The target was the small ubiquitin-related modifier protein (SUMO) from Striga.

Target sequence: MASAKVKKESEGPITVKIQIDRGGQIGQQSRSFTIHMDDPLRRIMLDFCDFFNLIYPLLRFTFEGLRIRESHTARDLGIEDGDVIDVFSEATGGYMLKINS

Starting nanobody, numbered sequentially along the chain: QVQLVESGGGLVQAGGSLRLSCAASGFTIEGYRNRWYRQAPGKEREWVAAIKWDGSGTYYADSVKGRFTISRDNAKNTVYLQMNSLKPEDTAVYYCNVSERDPYGRNIFYWGQGTQVTVSA

Predicted structure:
């Protein structure tokens, strides 16, 4: 059914900060984005990478430990105005490297 | 140290009710943002309900509004999710989440292990 689904009246836009700790002398890099609750988060994740010259497939974007997929929205994840998305390298997230010496 | 334990899940017929509990230990839940999430088989974990850190408001996903109620009992250090008028589509593992922001804007958060809710037709 592609009925004209009456979308609930949207709230106003929210501001979300994306941040990555690059470590060393670079330190933390962050950028804020204004989005609507039902916008797919893909755009701001890609825009963040473009702005800081980062390679999107090498990164993991998370909200409170939940991995963010490209089609997720702030509403899907419970992200509110002023919340923070943390970015980590994929190279360290999938392995128990500190245990295997 | 810090622990969140969900309980109250189970099998229930459509139209029925369940109350989930999330008991916290190692910290006081008053002053933290509290949320429930759920994850159905083959789907991503999704937000369901939230209660603000100061208790000033409760919020719900559209799919559960009018049927689910989040609440907090500070004396028992426990967050609840009252689920009424349950539907088969509510079948999922339900997770409790608590969080606050540190001075640098990062969320400090804890997750429970989840409790299974199964709603039969």

All structures and binding outcomes here came from computation, not measurement.

The first step changed the binder by p.Arg106Ile + p.Asn107Asp, and the predicted outcome was a steep decline in binding. In the binder's CDR3, Arg106 had formed a salt bridge with target Asp21, and Asn107 had rested against target Glu64. The variant could not be placed reliably. Removing a positive charge and adding a negative one probably suited this acidic surface poorly.

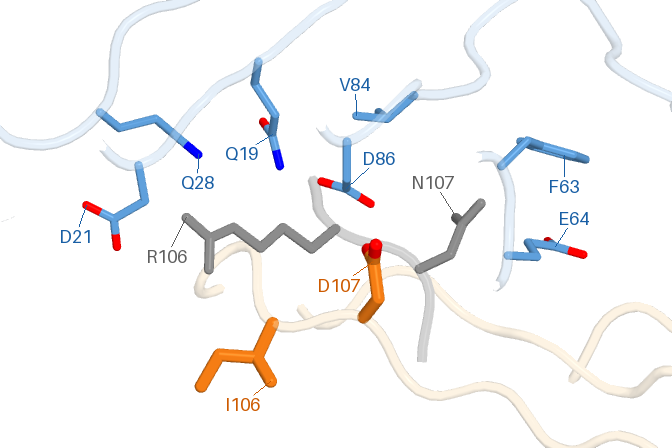
The p.Arg106Ile + p.Asn107Asp site near target Asp21 and Glu64, with old side chains gray, new ones orange and target residues blue. These views use one predicted model apiece and draw its polar contacts as dashes; the description keeps to bonds found in a majority of the models.

If p.Ser99Glu was made instead, the binder was predicted to bind far worse. Ser99, in CDR3, had hydrogen-bonded to target Glu64. No dependable pose emerged, but a longer, negative side chain would likely crowd and repel that glutamate.

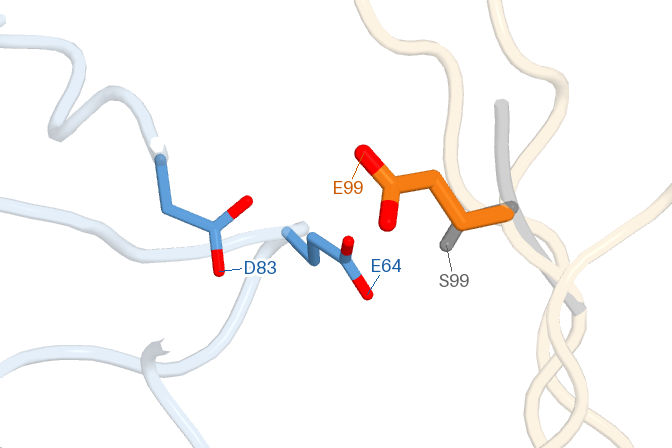
The p.Ser99Glu variant laid onto the earlier pose, with target Glu64 and Asp83.

The p.Arg106Asn + p.Asn107Tyr substitutions greatly reduced predicted affinity, and the binding geometry was again uncertain. No acid was added this time, so the shared loss of the Arg106 bridge to target Asp21 was a plausible cause. So was replacing Asn107 beside target Glu64, since neither position was changed alone.

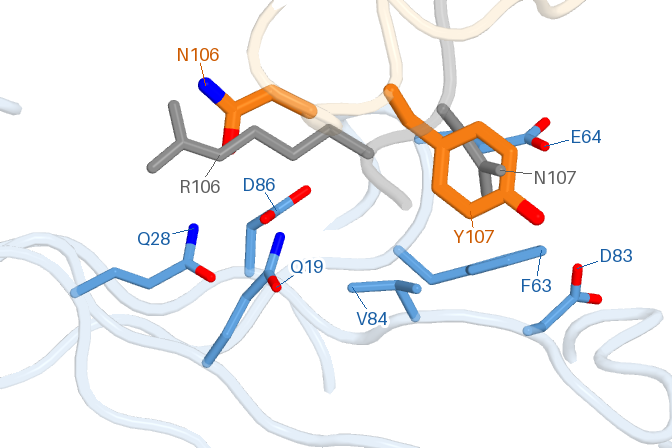
The p.Arg106Asn + p.Asn107Tyr variant laid onto the earlier pose, near target Glu64, Val84 and Asp86.

The effect of p.Tyr59Pro + p.Glu100Arg on modelled binding was strongly positive, and this became the best design so far. Neither binder position, 59 in CDR2 or 100 in CDR3, touched the target steadily before or after, so contacts did not explain the gain. Proline may have stiffened the backbone, and the charge reversal may have complemented the acidic target from a distance.

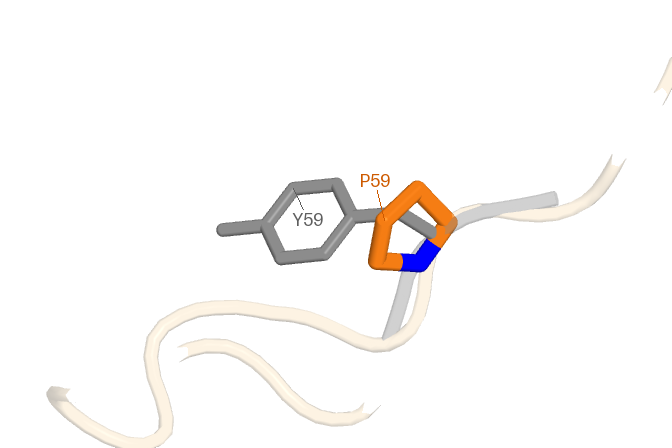
The p.Tyr59Pro site, with no target residue near enough to draw.

When the binder also carried p.Arg35Lys, its predicted affinity rose, and the mutation was kept. Arg35, in CDR1, had lain against target Phe63, bridged to Glu64 and hydrogen-bonded to the Gly78 backbone. Lys35 retained only the Glu64 salt bridge. The contacts alone would not suggest a gain, though a slimmer cation may have fitted more easily.

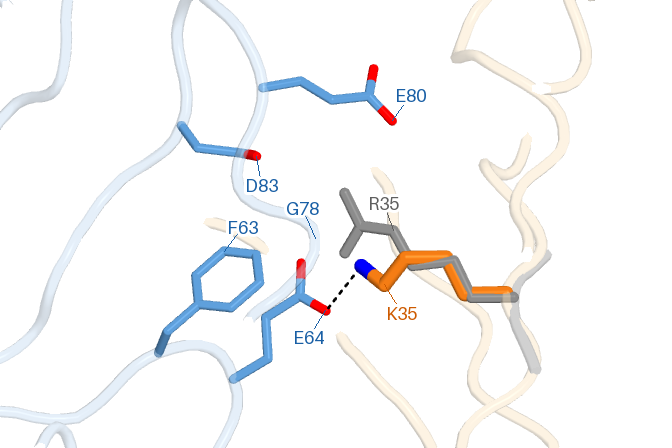
The p.Arg35Lys site with target Phe63, Glu64, Gly78, Glu80 and Asp83.

Following p.Arg33Lys + p.Ser99Gly, the binder was expected to bind much less tightly than the best design so far. Arg33, in CDR1, had bridged to target Glu64, Glu80 and Asp83, whereas lysine missed Glu64. Gly99 lacked the serine's hydrogen bond to Glu64, and binder Asn97 lost its own. Either mutation could have contributed by leaving that carboxylate short of partners.

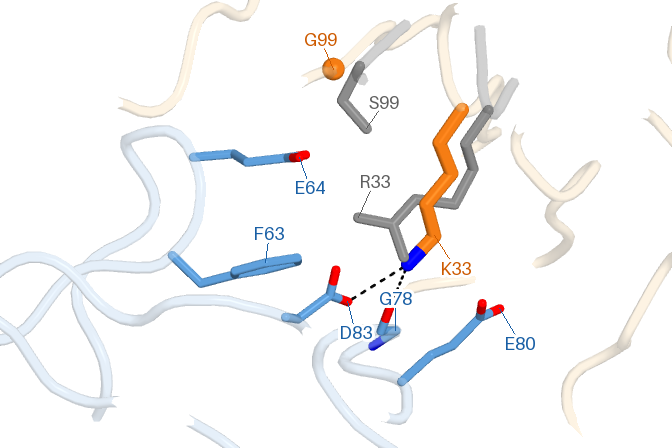
The p.Arg33Lys + p.Ser99Gly site with target Glu64, Glu80 and Asp83.

The next step introduced p.Phe109Leu, and the computed outcome was a large decline. Phe109, in CDR3, had covered target Glu64 and Gly65, while leucine reached only Glu64. Binder Arg101 also lost its hydrogen bond to the target Gly82 backbone. New contacts from binder Lys35, Tyr37 and Lys52 did not compensate, suggesting that a flat ring suited this target loop better.

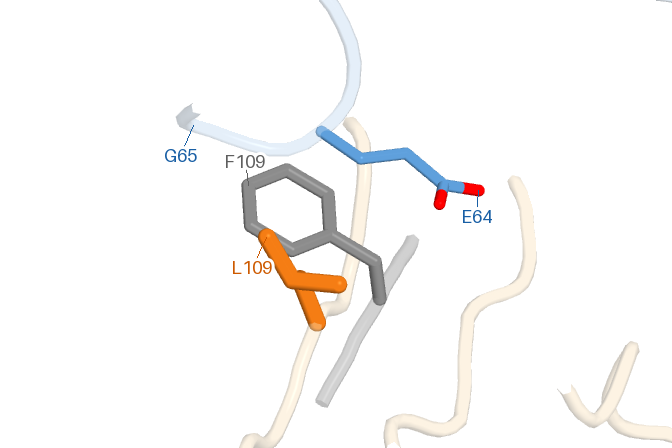
The p.Phe109Leu site with target Glu64 and Gly65.

With p.Arg101Gly + p.Gly105Arg, both in CDR3, the binder was predicted to bind worse. Gly101 gave up the hydrogen bond to the target Gly82 backbone. Position 105, which had only grazed target Val84, gained a backbone hydrogen bond to Gln19, and binder Arg106 settled against target Asp86. These gains may not have offset an emptier, more flexible position 101.

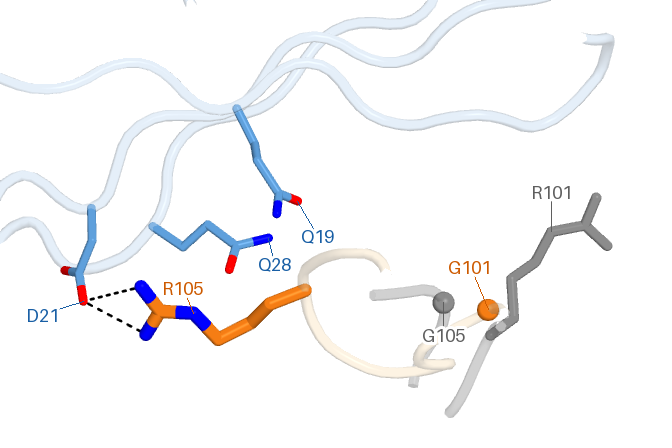
The p.Arg101Gly + p.Gly105Arg change near target Gln19, Asp21 and Gln28, with the old binder laid onto the new pose.

The p.Ala50Tyr + p.Phe109Leu substitutions sharply reduced predicted affinity and left no trustworthy pose. Ala50, in CDR2, had just brushed target Glu80, and Phe109 had lain over Glu64 and Gly65. Leu109 had already been very costly alone, so the tyrosine's own effect was unclear, beyond failing to rescue it.

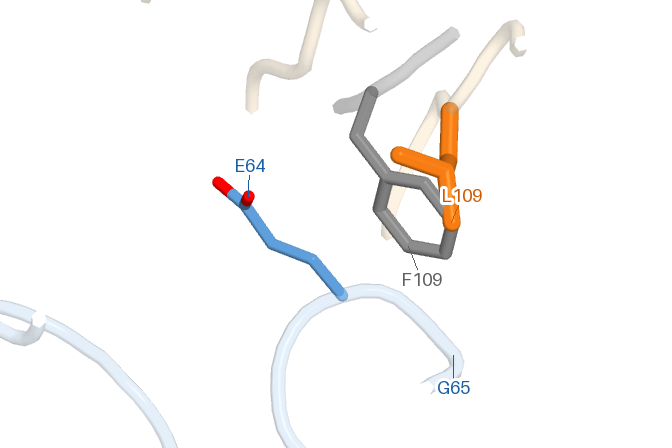
The p.Phe109Leu site with target Glu64 and Gly65.

The effect of p.Lys52Tyr + p.Ser99Tyr on predicted binding was strongly negative. In CDR2, Tyr52 packed against and hydrogen-bonded to target Glu80, which the lysine had hardly reached. Tyr99 pressed on target Glu64 without the serine's hydrogen bond. The pose shifted, and binder Arg101 left target Gly82 and approached the like-charged Lys17. The added bulk may have pushed the binder out of register.

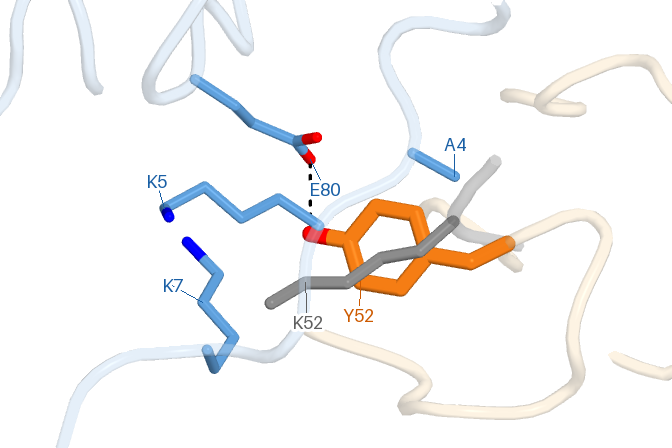
The p.Lys52Tyr site with target Ala4, Lys5, Lys7 and Glu80.

When the binder carried p.Trp53Ile + p.Arg101Ile, its modelled affinity rose, making this the best design so far. Trp53, in CDR2, had skimmed target Glu80, Asp81 and Asp83, and Ile53 made no steady contact. Ile101 traded the Gly82 hydrogen bond for packing against target Val84. Binder Ser99 now also packed against target Glu64, and the Gly105 backbone bonded to target Gln19. The hydrophobic match with Val84 plausibly helped, although neither mutation was tested alone.

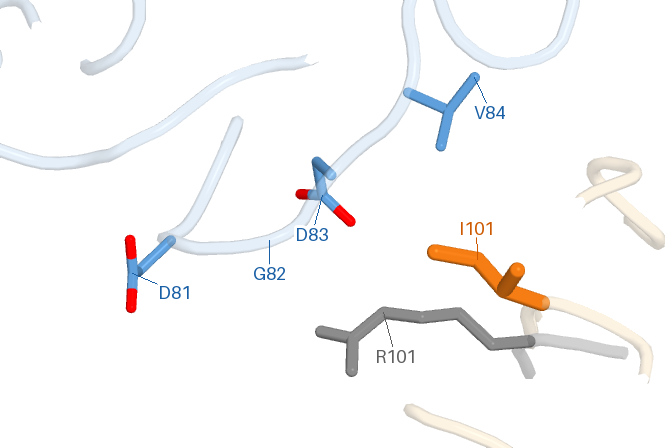
The p.Arg101Ile site with target Asp81, Gly82, Asp83 and Val84.

Following p.Ile101Gly + p.Asn107His, the binder was predicted to bind less tightly. Glycine lost the packing on target Val84. Asn107, which by now hydrogen-bonded to the Val84 backbone and to Asp86, gave way to a histidine that bonded and packed with target Glu64 instead. Binder Ser99 lost its packing there. Both mutations loosened the hold on the Val84 strand, a likely reason for the drop.

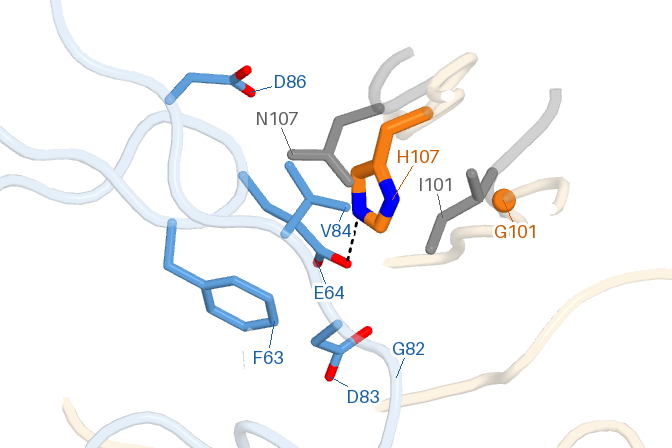
The p.Ile101Gly + p.Asn107His site with target Glu64, Val84 and Asp86.

Another step made p.Ile101Phe + p.Phe109Trp, and the computed outcome was a decline. Phe101 still met target Val84, and Trp109 still covered Glu64 and Gly65. However, the binder lost Ser99's packing on Glu64, Gly105's bond to Gln19 and Asn107's bond to the Val84 backbone. One or both larger side chains may have displaced the rest of CDR3.

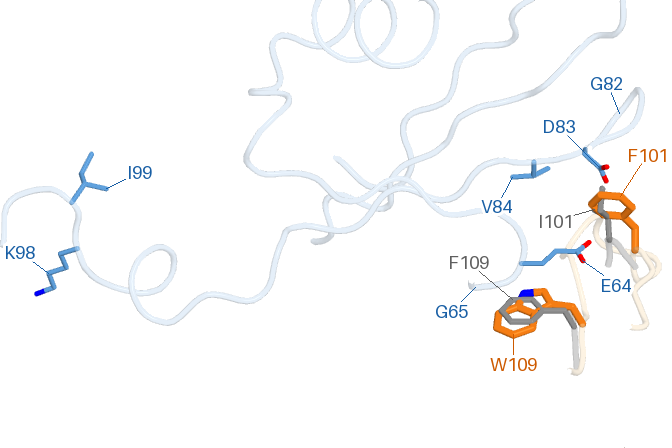
The p.Ile101Phe + p.Phe109Trp site with target Glu64, Gly65 and Val84.

If p.Pro59Leu was made, the binder was expected to bind worse. Leucine packed against target Glu80, which proline had only grazed, while framework Glu44 of the binder lost its packing on target His72. Proline's advantage therefore seemed to lie in backbone shape more than direct contact.

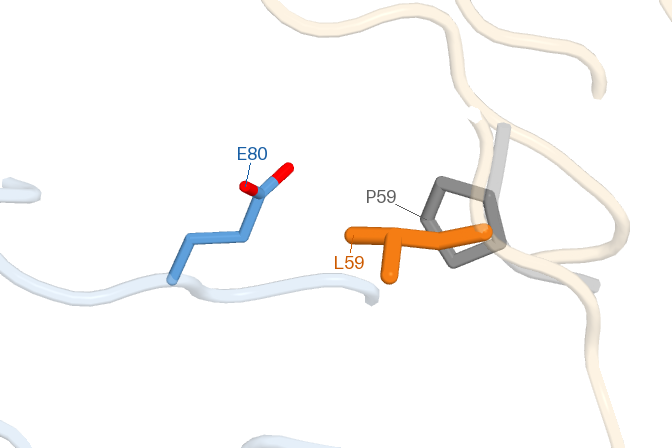
The p.Pro59Leu site with target Glu80.

The p.Lys35Arg + p.Pro59Tyr substitutions, both returns to starting residues, greatly reduced predicted affinity. Beyond the Glu64 bridge that lysine had made, Arg35 reached target Phe63, Gly78, Glu80 and Asp83. Tyr59 lost proline's faint contact with Glu80. The richer contacts did not explain the decline, but it agreed with the single mutations that had favored Lys35 and Pro59.

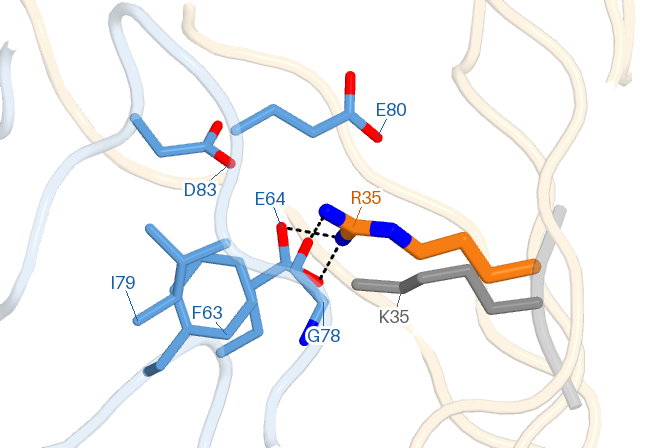
The p.Lys35Arg site with target Phe63, Glu64, Gly78, Glu80 and Asp83.

The effect of p.Arg33Asn on modelled binding was strongly negative. The short, neutral asparagine made no steady contact, giving up the salt bridges to target Glu64, Glu80 and Asp83. Binder Tyr37 also lost its packing on target Leu77. Binder Lys52 gained a bridge to Glu80 and Asn107 packed against Val84, but these apparently could not replace an arginine spanning the acidic cluster.

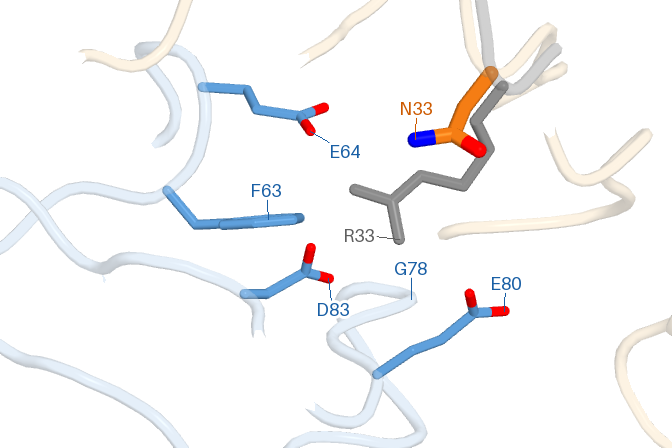
The p.Arg33Asn site with target Glu64, Glu80 and Asp83.

The best design overall carried p.Arg35Lys + p.Trp53Ile + p.Tyr59Pro + p.Glu100Arg + p.Arg101Ile. It was predicted to bind far better than the starting nanobody, with a confidently modelled interface.

Final sequence: QVQLVESGGGLVQAGGSLRLSCAASGFTIEGYRNKWYRQAPGKEREWVAAIKIDGSGTPYADSVKGRFTISRDNAKNTVYLQMNSLKPEDTAVYYCNVSRIDPYGRNIFYWGQGTQVTVSA

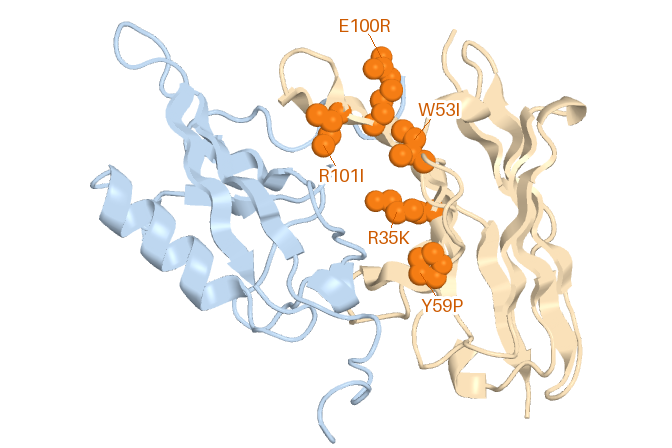
The final complex, with the target pale blue, the binder pale orange and side chains that differ from the start as orange spheres.

The predictions favored a binder that surrounded the target's acidic cluster of Glu64, Glu80 and Asp83 with cations and hydrogen-bond donors. On the binder, that meant arginine at 33, lysine at 35, and small polar Asn97 and Ser99 beside Glu64. They also favored phenylalanine at 109 over target Gly65, a medium-sized hydrophobic residue at 101 against target Val84, and Asn107 bonding along the same strand. Proline was preferred at 59, while Arg100 and Ile53 were supported only as members of pairs. The binder's framework residues Tyr37, Glu44, Arg45, Trp47 and Trp111, never varied, completed the interface around target Leu66, Arg69 and Asp76 to Gly78.

The predictions argued against an acid near Glu64 and against shortening Arg33 or Phe109. Less certainly, because these mutations came in pairs, they disfavored glycine at 101, extra bulk in CDR3 and replacing Arg106 and Asn107. Added contacts alone were a poor guide to predicted binding.